Q: The target is antibiotic biosynthesis monooxygenase from the Terrabacteria group: MEKFGLIGRLIAVPGKRDELAALLLDAAAAAESFDGCELYAVHVADDDPDGVWVTEVWRDAAAHQASLQLESTKAMIARGRALIAGFGESRKLRTLGGKGLS

The starting antibody Fv is: VH: EVQLVQSGAEVKKPGESLKISCKGSGYTNKYYFIGWVRQMPGKGLEWMGDIYIEESRATYSEKFKVQVTISADKSISTAYLQWSSLKASDTAMYYCARRDVGGDEFSFIAFDYWGQGTLVTVSS VL: DIVMTQTPLSLSVTPGQPASISCRSSQSLLVESYGNLLHWYLQKPGQSPQLLIYKASNRYSGVPDRFSGSGSGTDFTLKISRVEAEDVGVYYCSQVLQLPITFGQGTKVEIK

Co-folded model of the target and the binder:
Amino acid sequence: MEKFGLIGRLIAVPGKRDELAALLLDAAAAAESFDGCELYAVHVADDDPDGVWVTEVWRDAAAHQASLQLESTKAMIARGRALIAGFGESRKLRTLGGKGLS
Amino acid sequence: EVQLVQSGAEVKKPGESLKISCKGSGYTNKYYFIGWVRQMPGKGLEWMGDIYIEESRATYSEKFKVQVTISADKSISTAYLQWSSLKASDTAMYYCARRDVGGDEFSFIAFDYWGQGTLVTVSS
Amino acid sequence: DIVMTQTPLSLSVTPGQPASISCRSSQSLLVESYGNLLHWYLQKPGQSPQLLIYKASNRYSGVPDRFSGSGSGTDFTLKISRVEAEDVGVYYCSQVLQLPITFGQGTKVEIK
Repeated sequence: MEKFGLIGRLIAVPGKRDELAALLLDAAAAAESFDGCELYAVHVADDDPDGVWVTEVWRDAAAHQASLQLESTKAMIARGRALIAGFGESRKLRTLGGKGLS
Repeated sequence: EVQLVQSGAEVKKPGESLKISCKGSGYTNKYYFIGWVRQMPGKGLEWMGDIYIEESRATYSEKFKVQVTISADKSISTAYLQWSSLKASDTAMYYCARRDVGGDEFSFIAFDYWGQGTLVTVSS
Repeated sequence: DIVMTQTPLSLSVTPGQPASISCRSSQSLLVESYGNLLHWYLQKPGQSPQLLIYKASNRYSGVPDRFSGSGSGTDFTLKISRVEAEDVGVYYCSQVLQLPITFGQGTKVEIK
């Protein structure tokens, strides 16, 4: 069964990329308890000093939407807003499967 | 109901300091920002910066970053905008406005409630 | 910075007639997870701004259904199906895709 995938680039406030990445790693750790979250990975690229990339896989879009209503998610988004200068490229994906996915 | 009440109008001279306030009430959650928006006489709206009240974490427009300080006292649900040395060019209306993170997917990114404005007049 | 350009800057409308305001951004405001990060505000004479439309097309609570928003990416439109006296004021579009948050120049709507 196809799954709901997301890939996106968050643009950190200059000088705050590593702090933003650390916050998103906290989100990834919290995602262990999110119903329907199957992958949440945080990336930085050597040639992108302000960008933090996130790849996500969810059972379906409804599970992802439900996670956004969680108190812990809302708290984390609020903490991150001061570290985010903007949103870069993002894509909604049909995740077909792969190693590490169920 | 959510309300933002700003401190009263100010008449100041160049070089003087000033701190204006924005007190909120009626909130249903603690996950919100208070933003400051400047409107110069006869001009449009300019975002100056905002603050996440719960952690006192401020962000600034680069234009205003060295000109003002944004702070908060969450125990009384109040945000502040402060100048250490006013200039005549700071004469403007200053609005505070809320961005709610904790509502539906959208309300957290728009300014859904606005204060009444604080008119600051700086003249020699 | 993302530049927001409104047209027209001024609009005189006969009561009961439609009005249309355009807003163009210097880059796409569409985020796959959140939609178009574009909002519309009205500042009535002597008042603070108030939220009308969020994420390009959603009416905020209490906003009459004669207001509608449309568009995606870089081109957005606010329409008032039948302008009433209480709709007079300056309309602003705003983006929240990237800091700094920026506003259009404003469109003044008047009754003629």

A: Every complex discussed here is modeled, and every binding outcome is a prediction rather than a measurement.

Q: Numbering sequentially along the heavy chain (HC) and light chain (LC), is HC Y31→N harmful or helpful to the complex?

A: Harmful, the prediction says, so the start remains the current lead. In CDR-H1, HC Y31 hydrogen-bonds to target E71 and lies against helical residues E71, K74 and A75. Asparagine may be too small to cover that patch, but its pose is uncertain.

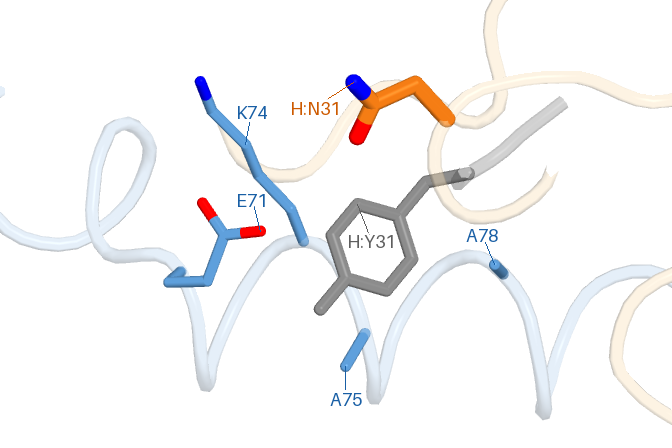
HC Y31→N overlaid on the earlier pose near target E71, K74, A75 and A78, with the old side chain gray, the new one orange and target residues blue. The close-ups each come from a single predicted structure, whose polar contacts are dashed; the text follows the consensus of the predictions, so the two can differ.

Q: Does HC Y31→F + LC L99→G make a weaker binder?

A: Yes, it is predicted to be weaker. Phenylalanine still covers the helix but loses the hydrogen bond to target E71. In CDR-L3, glycine keeps the backbone hydrogen bond with target A85 but gives up leucine's packing there. This design cannot separate the two losses.

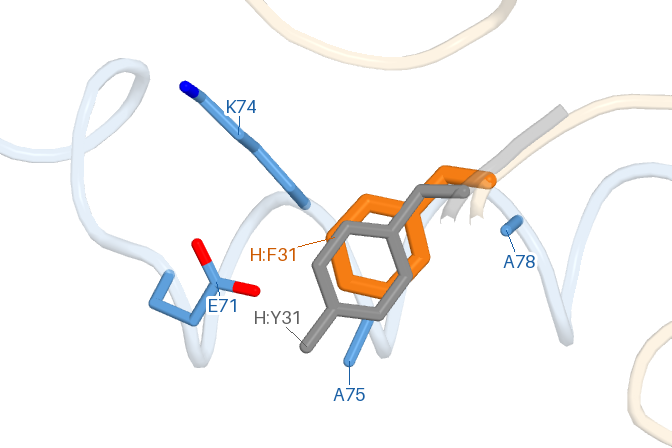
HC Y31→F beside target E71, K74, A75 and A78.

Q: Does HC I109→G + LC L99→F give better affinity than the current lead?

A: No, poorer predicted affinity. HC I109 in CDR-H3 rests against target R81, and LC L99 against target A85. Neither replacement can be placed reliably, so lost packing from glycine and crowding from phenylalanine are only possibilities.

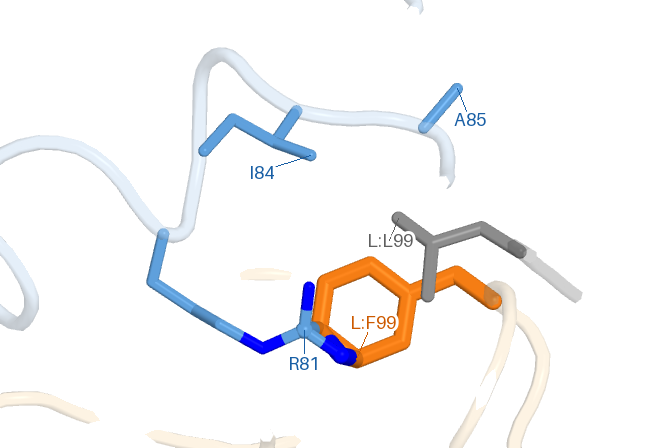
LC L99→F beside target R81, I84 and A85.

Q: Is LC S33→A + LC L97→K harmful or helpful?

A: Helpful in the prediction, and it becomes the current lead. LC S33 only grazes target L6, whereas alanine makes a backbone hydrogen bond to target S90. Lysine keeps the backbone bond with target F87 without leucine's packing. Nearby, LC E32 gains a salt bridge with target R91, while LC Q98 leaves target G86. CDR-L1 may sit better along this strand, though neither mutation can be credited alone.

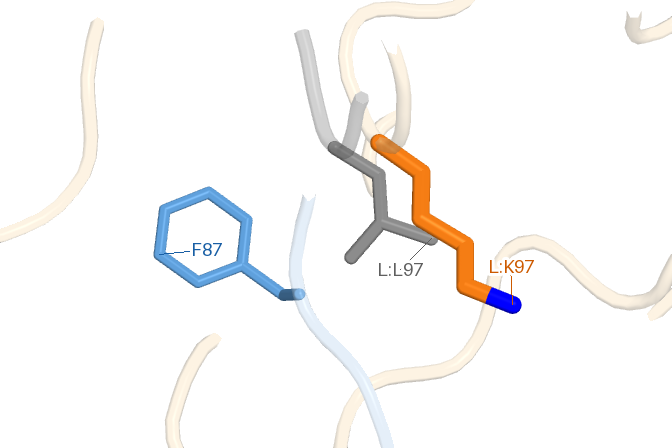
LC L97→K beside target F87.

Q: Can you tell me whether HC E55→D + LC L99→A weakens binding?

A: Yes, predicted binding is far weaker. HC E55 in CDR-H2 lies against target R79 and forms a salt bridge with it. Aspartate holds no lasting contact, probably because it is one carbon shorter. Alanine keeps the backbone bond with target A85 but loses the packing, so both mutations may contribute.

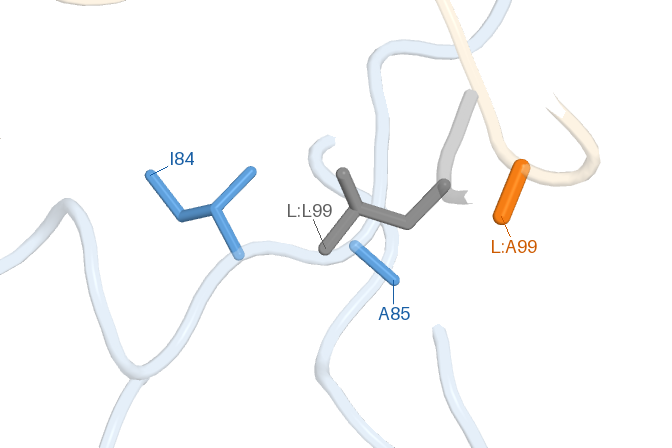
LC L99→A beside target I84 and A85.

Q: Does HC R99→Y improve on the current lead's affinity?

A: Yes, computed affinity is better, and the mutation is carried forward. Arginine in CDR-H3 puts a positive charge close to target R81. Tyrosine hydrogen-bonds to that residue instead, and HC D50 gains a salt bridge with it. Relieving the repulsion likely outweighs some packing lost at target R79 and A82.

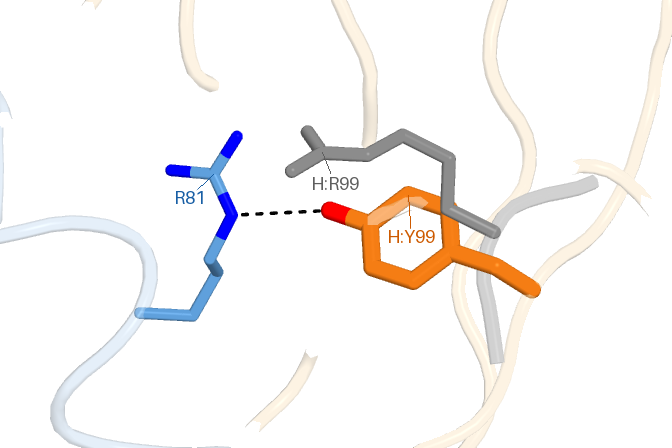
HC R99→Y beside target R81.

Q: Does HC T59→L + HC D112→E harm or help the complex?

A: It is predicted to help, and both mutations join the current lead. Threonine only skims target R81 and A82, while the larger, nonpolar leucine settles against A82. HC F106 also gains contacts with target L10, L24 and M76. HC position 112 has no stable contact either way, but an indirect contribution remains possible.

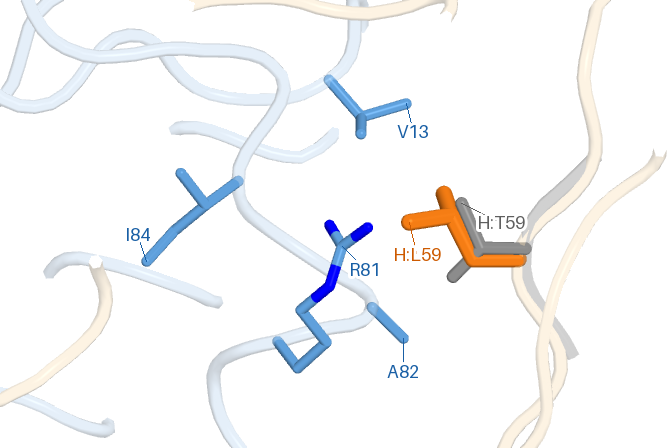
HC T59→L beside target V13, R81, A82 and I84.

Q: Is the binder weaker with HC S107→T?

A: Not weaker, just equivalent in the prediction, so the current lead stays. Serine sits against target F87, whereas threonine only brushes I77, R81 and F87. HC F106 also loses contact with target L24, M76 and I77. The contacts do not explain why this costs so little.

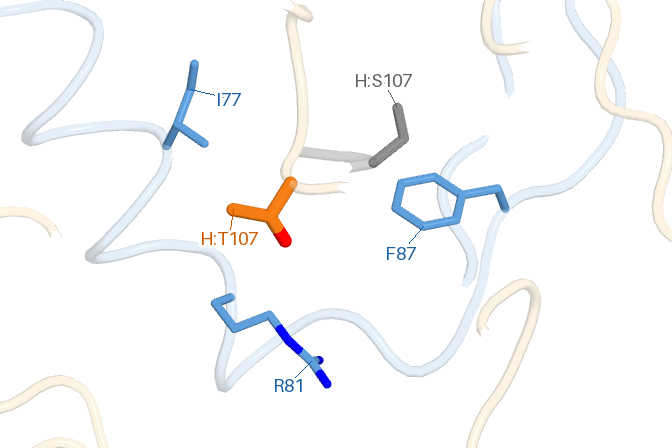
HC S107→T beside target I77, R81 and F87.

Q: Does HC E105→D give better affinity?

A: No, modeled affinity is about equal, and glutamate stays. It lies against target L68, while the shorter aspartate keeps the charge but scarcely reaches L68 and I77. That packing appears to matter little.

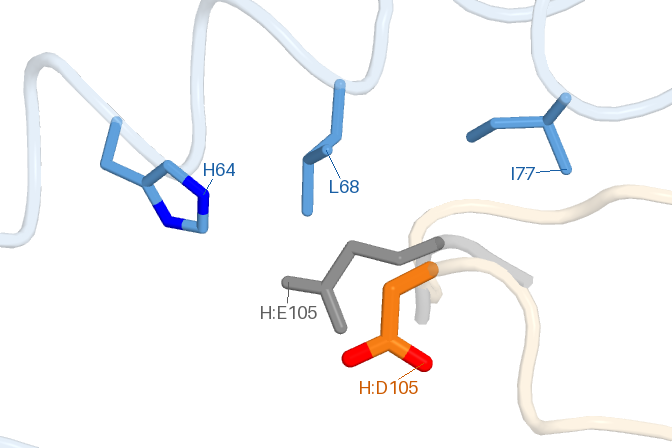
HC E105→D beside target H64, L68 and I77.

Q: Is LC Y34→A harmful or helpful?

A: Neither; it is predicted to be roughly neutral and is not kept. Tyrosine touches target F87, and alanine has no persistent contact. Other binder residues also meet F87, which may make this ring dispensable.

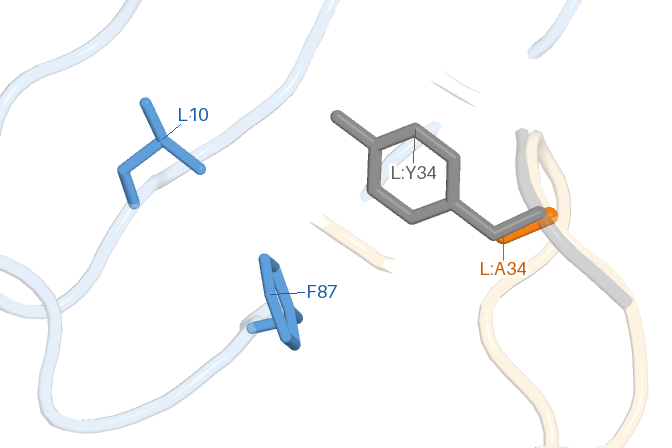
LC Y34→A beside target L10 and F87.

Q: Would HC L59→F + LC I101→L weaken the binder?

A: No, expected binding is equivalent, and the current lead stands. Phenylalanine keeps leucine's contact with target A82 and adds R81, while LC position 101 loses its faint touch on R81. Extra bulk at HC position 59 brings no evident gain in this pairing.

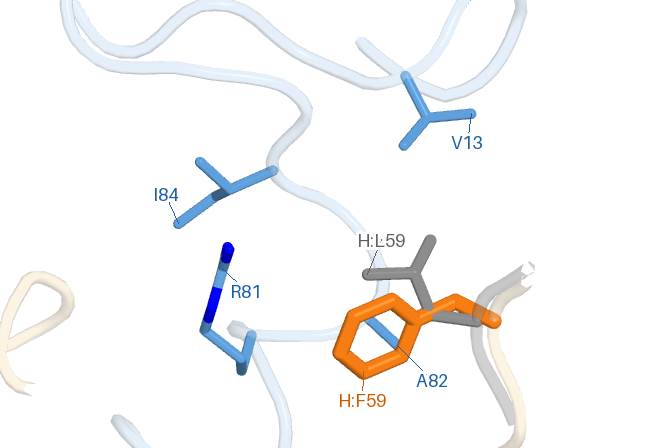
HC L59→F beside target V13, R81, A82 and I84.

Q: Does HC Y31→F alone give better affinity than the current lead?

A: No, about equal predicted affinity, so tyrosine stays. The ring still covers target E71, K74 and A75, although the E71 hydrogen bond and some HC F106 packing disappear. The ring seems to matter more than its hydroxyl. That points to LC L99→G as the likelier cause of the earlier pair's decline, though the background differs.

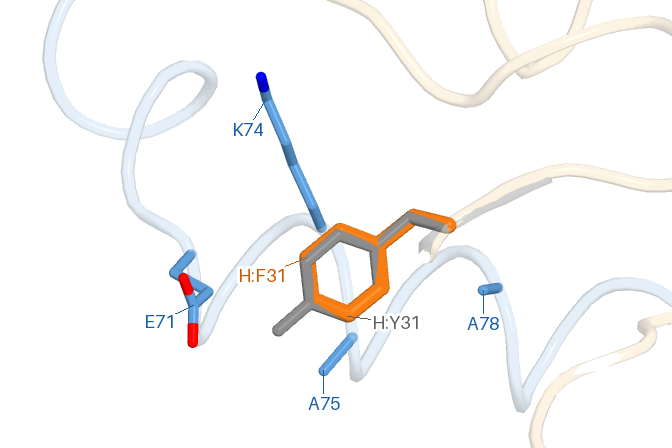
HC Y31→F beside target E71, K74, A75 and A78.

Q: Is HC S107→T + HC F108→D harmful or helpful to the complex?

A: Helpful, as modeled, and this becomes the current lead. Threonine meets target F87 as serine does, and HC position 108 has no steady partner before or after. HC I109 gains packing with target F87, and LC A33 with target S90 and R91. Meanwhile LC Y34 leaves F87, and LC E32 loses its backbone bond to S90. Since threonine alone is neutral, aspartate or the combination probably matters, perhaps by resettling the loop.

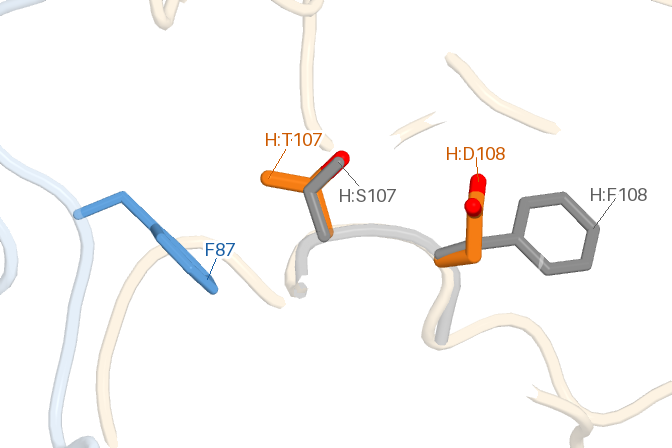
HC S107→T + HC F108→D with target F87.

Q: Does HC T107→W + LC L99→D make a weaker binder?

A: Yes, weaker in the prediction. Tryptophan extends from target F87 to R81 and I84. Aspartate keeps leucine's contacts with target A85 and adds a salt bridge with R81. Despite these and other gains, HC Y52 and HC R57 lose their packing against target R79. That loss, or the cost of burying a charge, could be responsible, but the contacts give no clear answer.

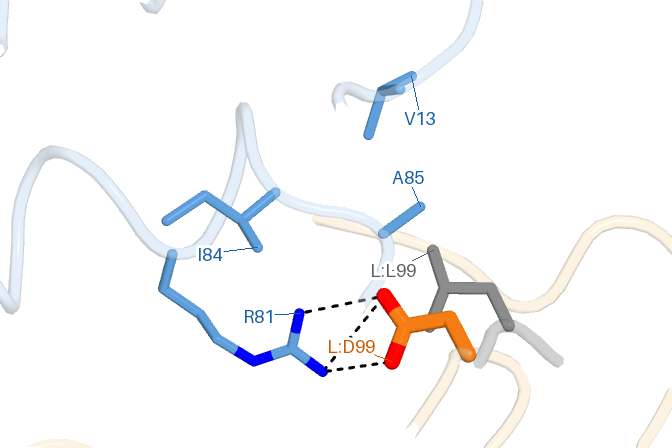
LC L99→D beside target V13, R81, I84 and A85.

Q: Is affinity better with LC K97→V + LC L99→V?

A: No, computed affinity is about equal, and neither is kept. The backbone bonds with target F87 and A85 persist, and LC V99 rests against A85 as leucine does. A smaller branched side chain appears sufficient there.

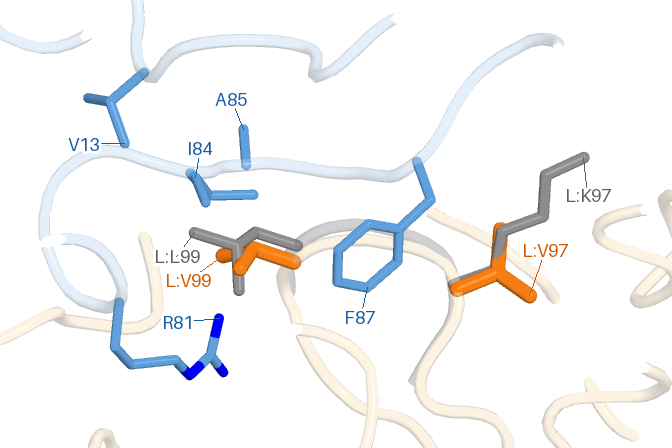
LC K97→V + LC L99→V beside target V13, R81, I84, A85 and F87.

Q: Does HC V101→L + HC G103→L harm or help?

A: It is predicted to harm. Valine nestles against target K74, I77 and A78, while leucine keeps only I77. HC L103 merely grazes target Q65, L68 and Q69, little more than glycine does. Poorer fit against the helix or lost loop flexibility may outweigh the gains, which include a salt bridge between HC R57 and target E19.

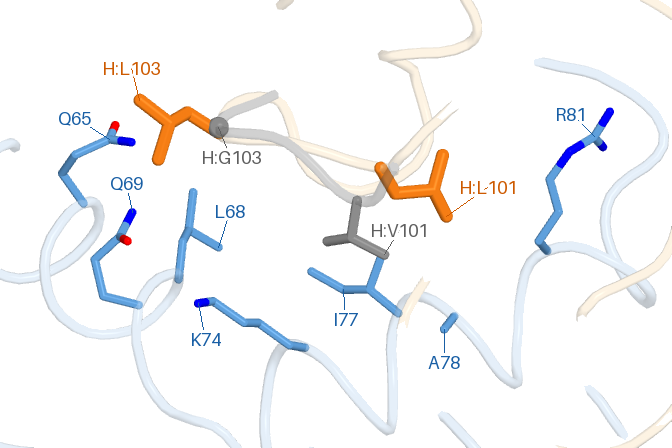
HC V101→L + HC G103→L beside target Q65, L68, Q69, K74, I77, A78 and R81.

Q: Can you tell me whether HC L59→T + HC F106→L weakens the binder?

A: Yes, it is predicted to be far weaker. HC F106 sits among target L10, L24, M76, I77, G80, I84 and F87, a largely hydrophobic pocket where leucine finds no stable hold. HC T107 and HC I109 also leave target F87, and HC E105 loses its hydrogen bond to target H64. Losing the ring probably unseats the loop, but HC T59 also loosens contact with target A82, so the blame may be shared.

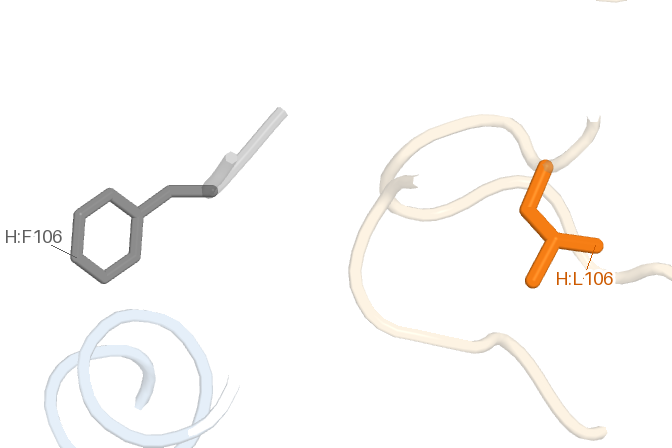
HC F106→L with the old binder overlaid on the new pose and no target residue near enough to draw.

Q: Which design is best overall?

A: It carries HC T59→L + R99→Y + S107→T + F108→D + D112→E and LC S33→A + L97→K. Its predicted binding is far better than the start's, and its interface is modeled with confidence.

Its sequence is: VH: EVQLVQSGAEVKKPGESLKISCKGSGYTNKYYFIGWVRQMPGKGLEWMGDIYIEESRALYSEKFKVQVTISADKSISTAYLQWSSLKASDTAMYYCARYDVGGDEFTDIAFEYWGQGTLVTVSS VL: DIVMTQTPLSLSVTPGQPASISCRSSQSLLVEAYGNLLHWYLQKPGQSPQLLIYKASNRYSGVPDRFSGSGSGTDFTLKISRVEAEDVGVYYCSQVKQLPITFGQGTKVEIK

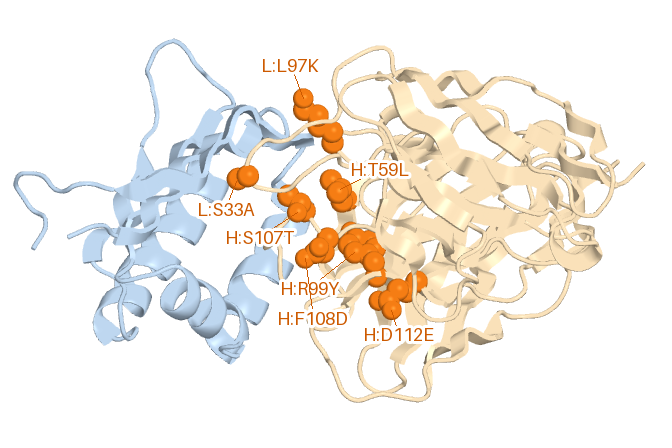
The whole final complex, with the target pale blue, the binder pale orange and side chains that differ from the start as orange spheres.

Q: What does this target want from a binder?

A: The predictions favor an aromatic ring at HC 106 for the hydrophobic pocket, another at HC 31 against the helix, and compact valine at HC 101. The target's arginines suit acidic or hydrogen-bonding partners: HC Y99 and HC D50 for R81, and the full reach of HC E55 for R79. Leucine or phenylalanine at HC 59 covers target A82, and HC T107 with HC D108 is favored, perhaps indirectly.

Along the target's strand, they favor backbone hydrogen bonds from LC 33, 97 and 99, with leucine or valine at LC 99 and glutamate at LC 32 facing target R91.

They disfavor arginine at HC 99 and asparagine at HC 31. On evidence from paired mutations, they also argue against shrinking HC 55, 106 or 109, enlarging HC 101, 103 or 107 substantially, and placing tiny, aromatic or acidic residues at LC 99.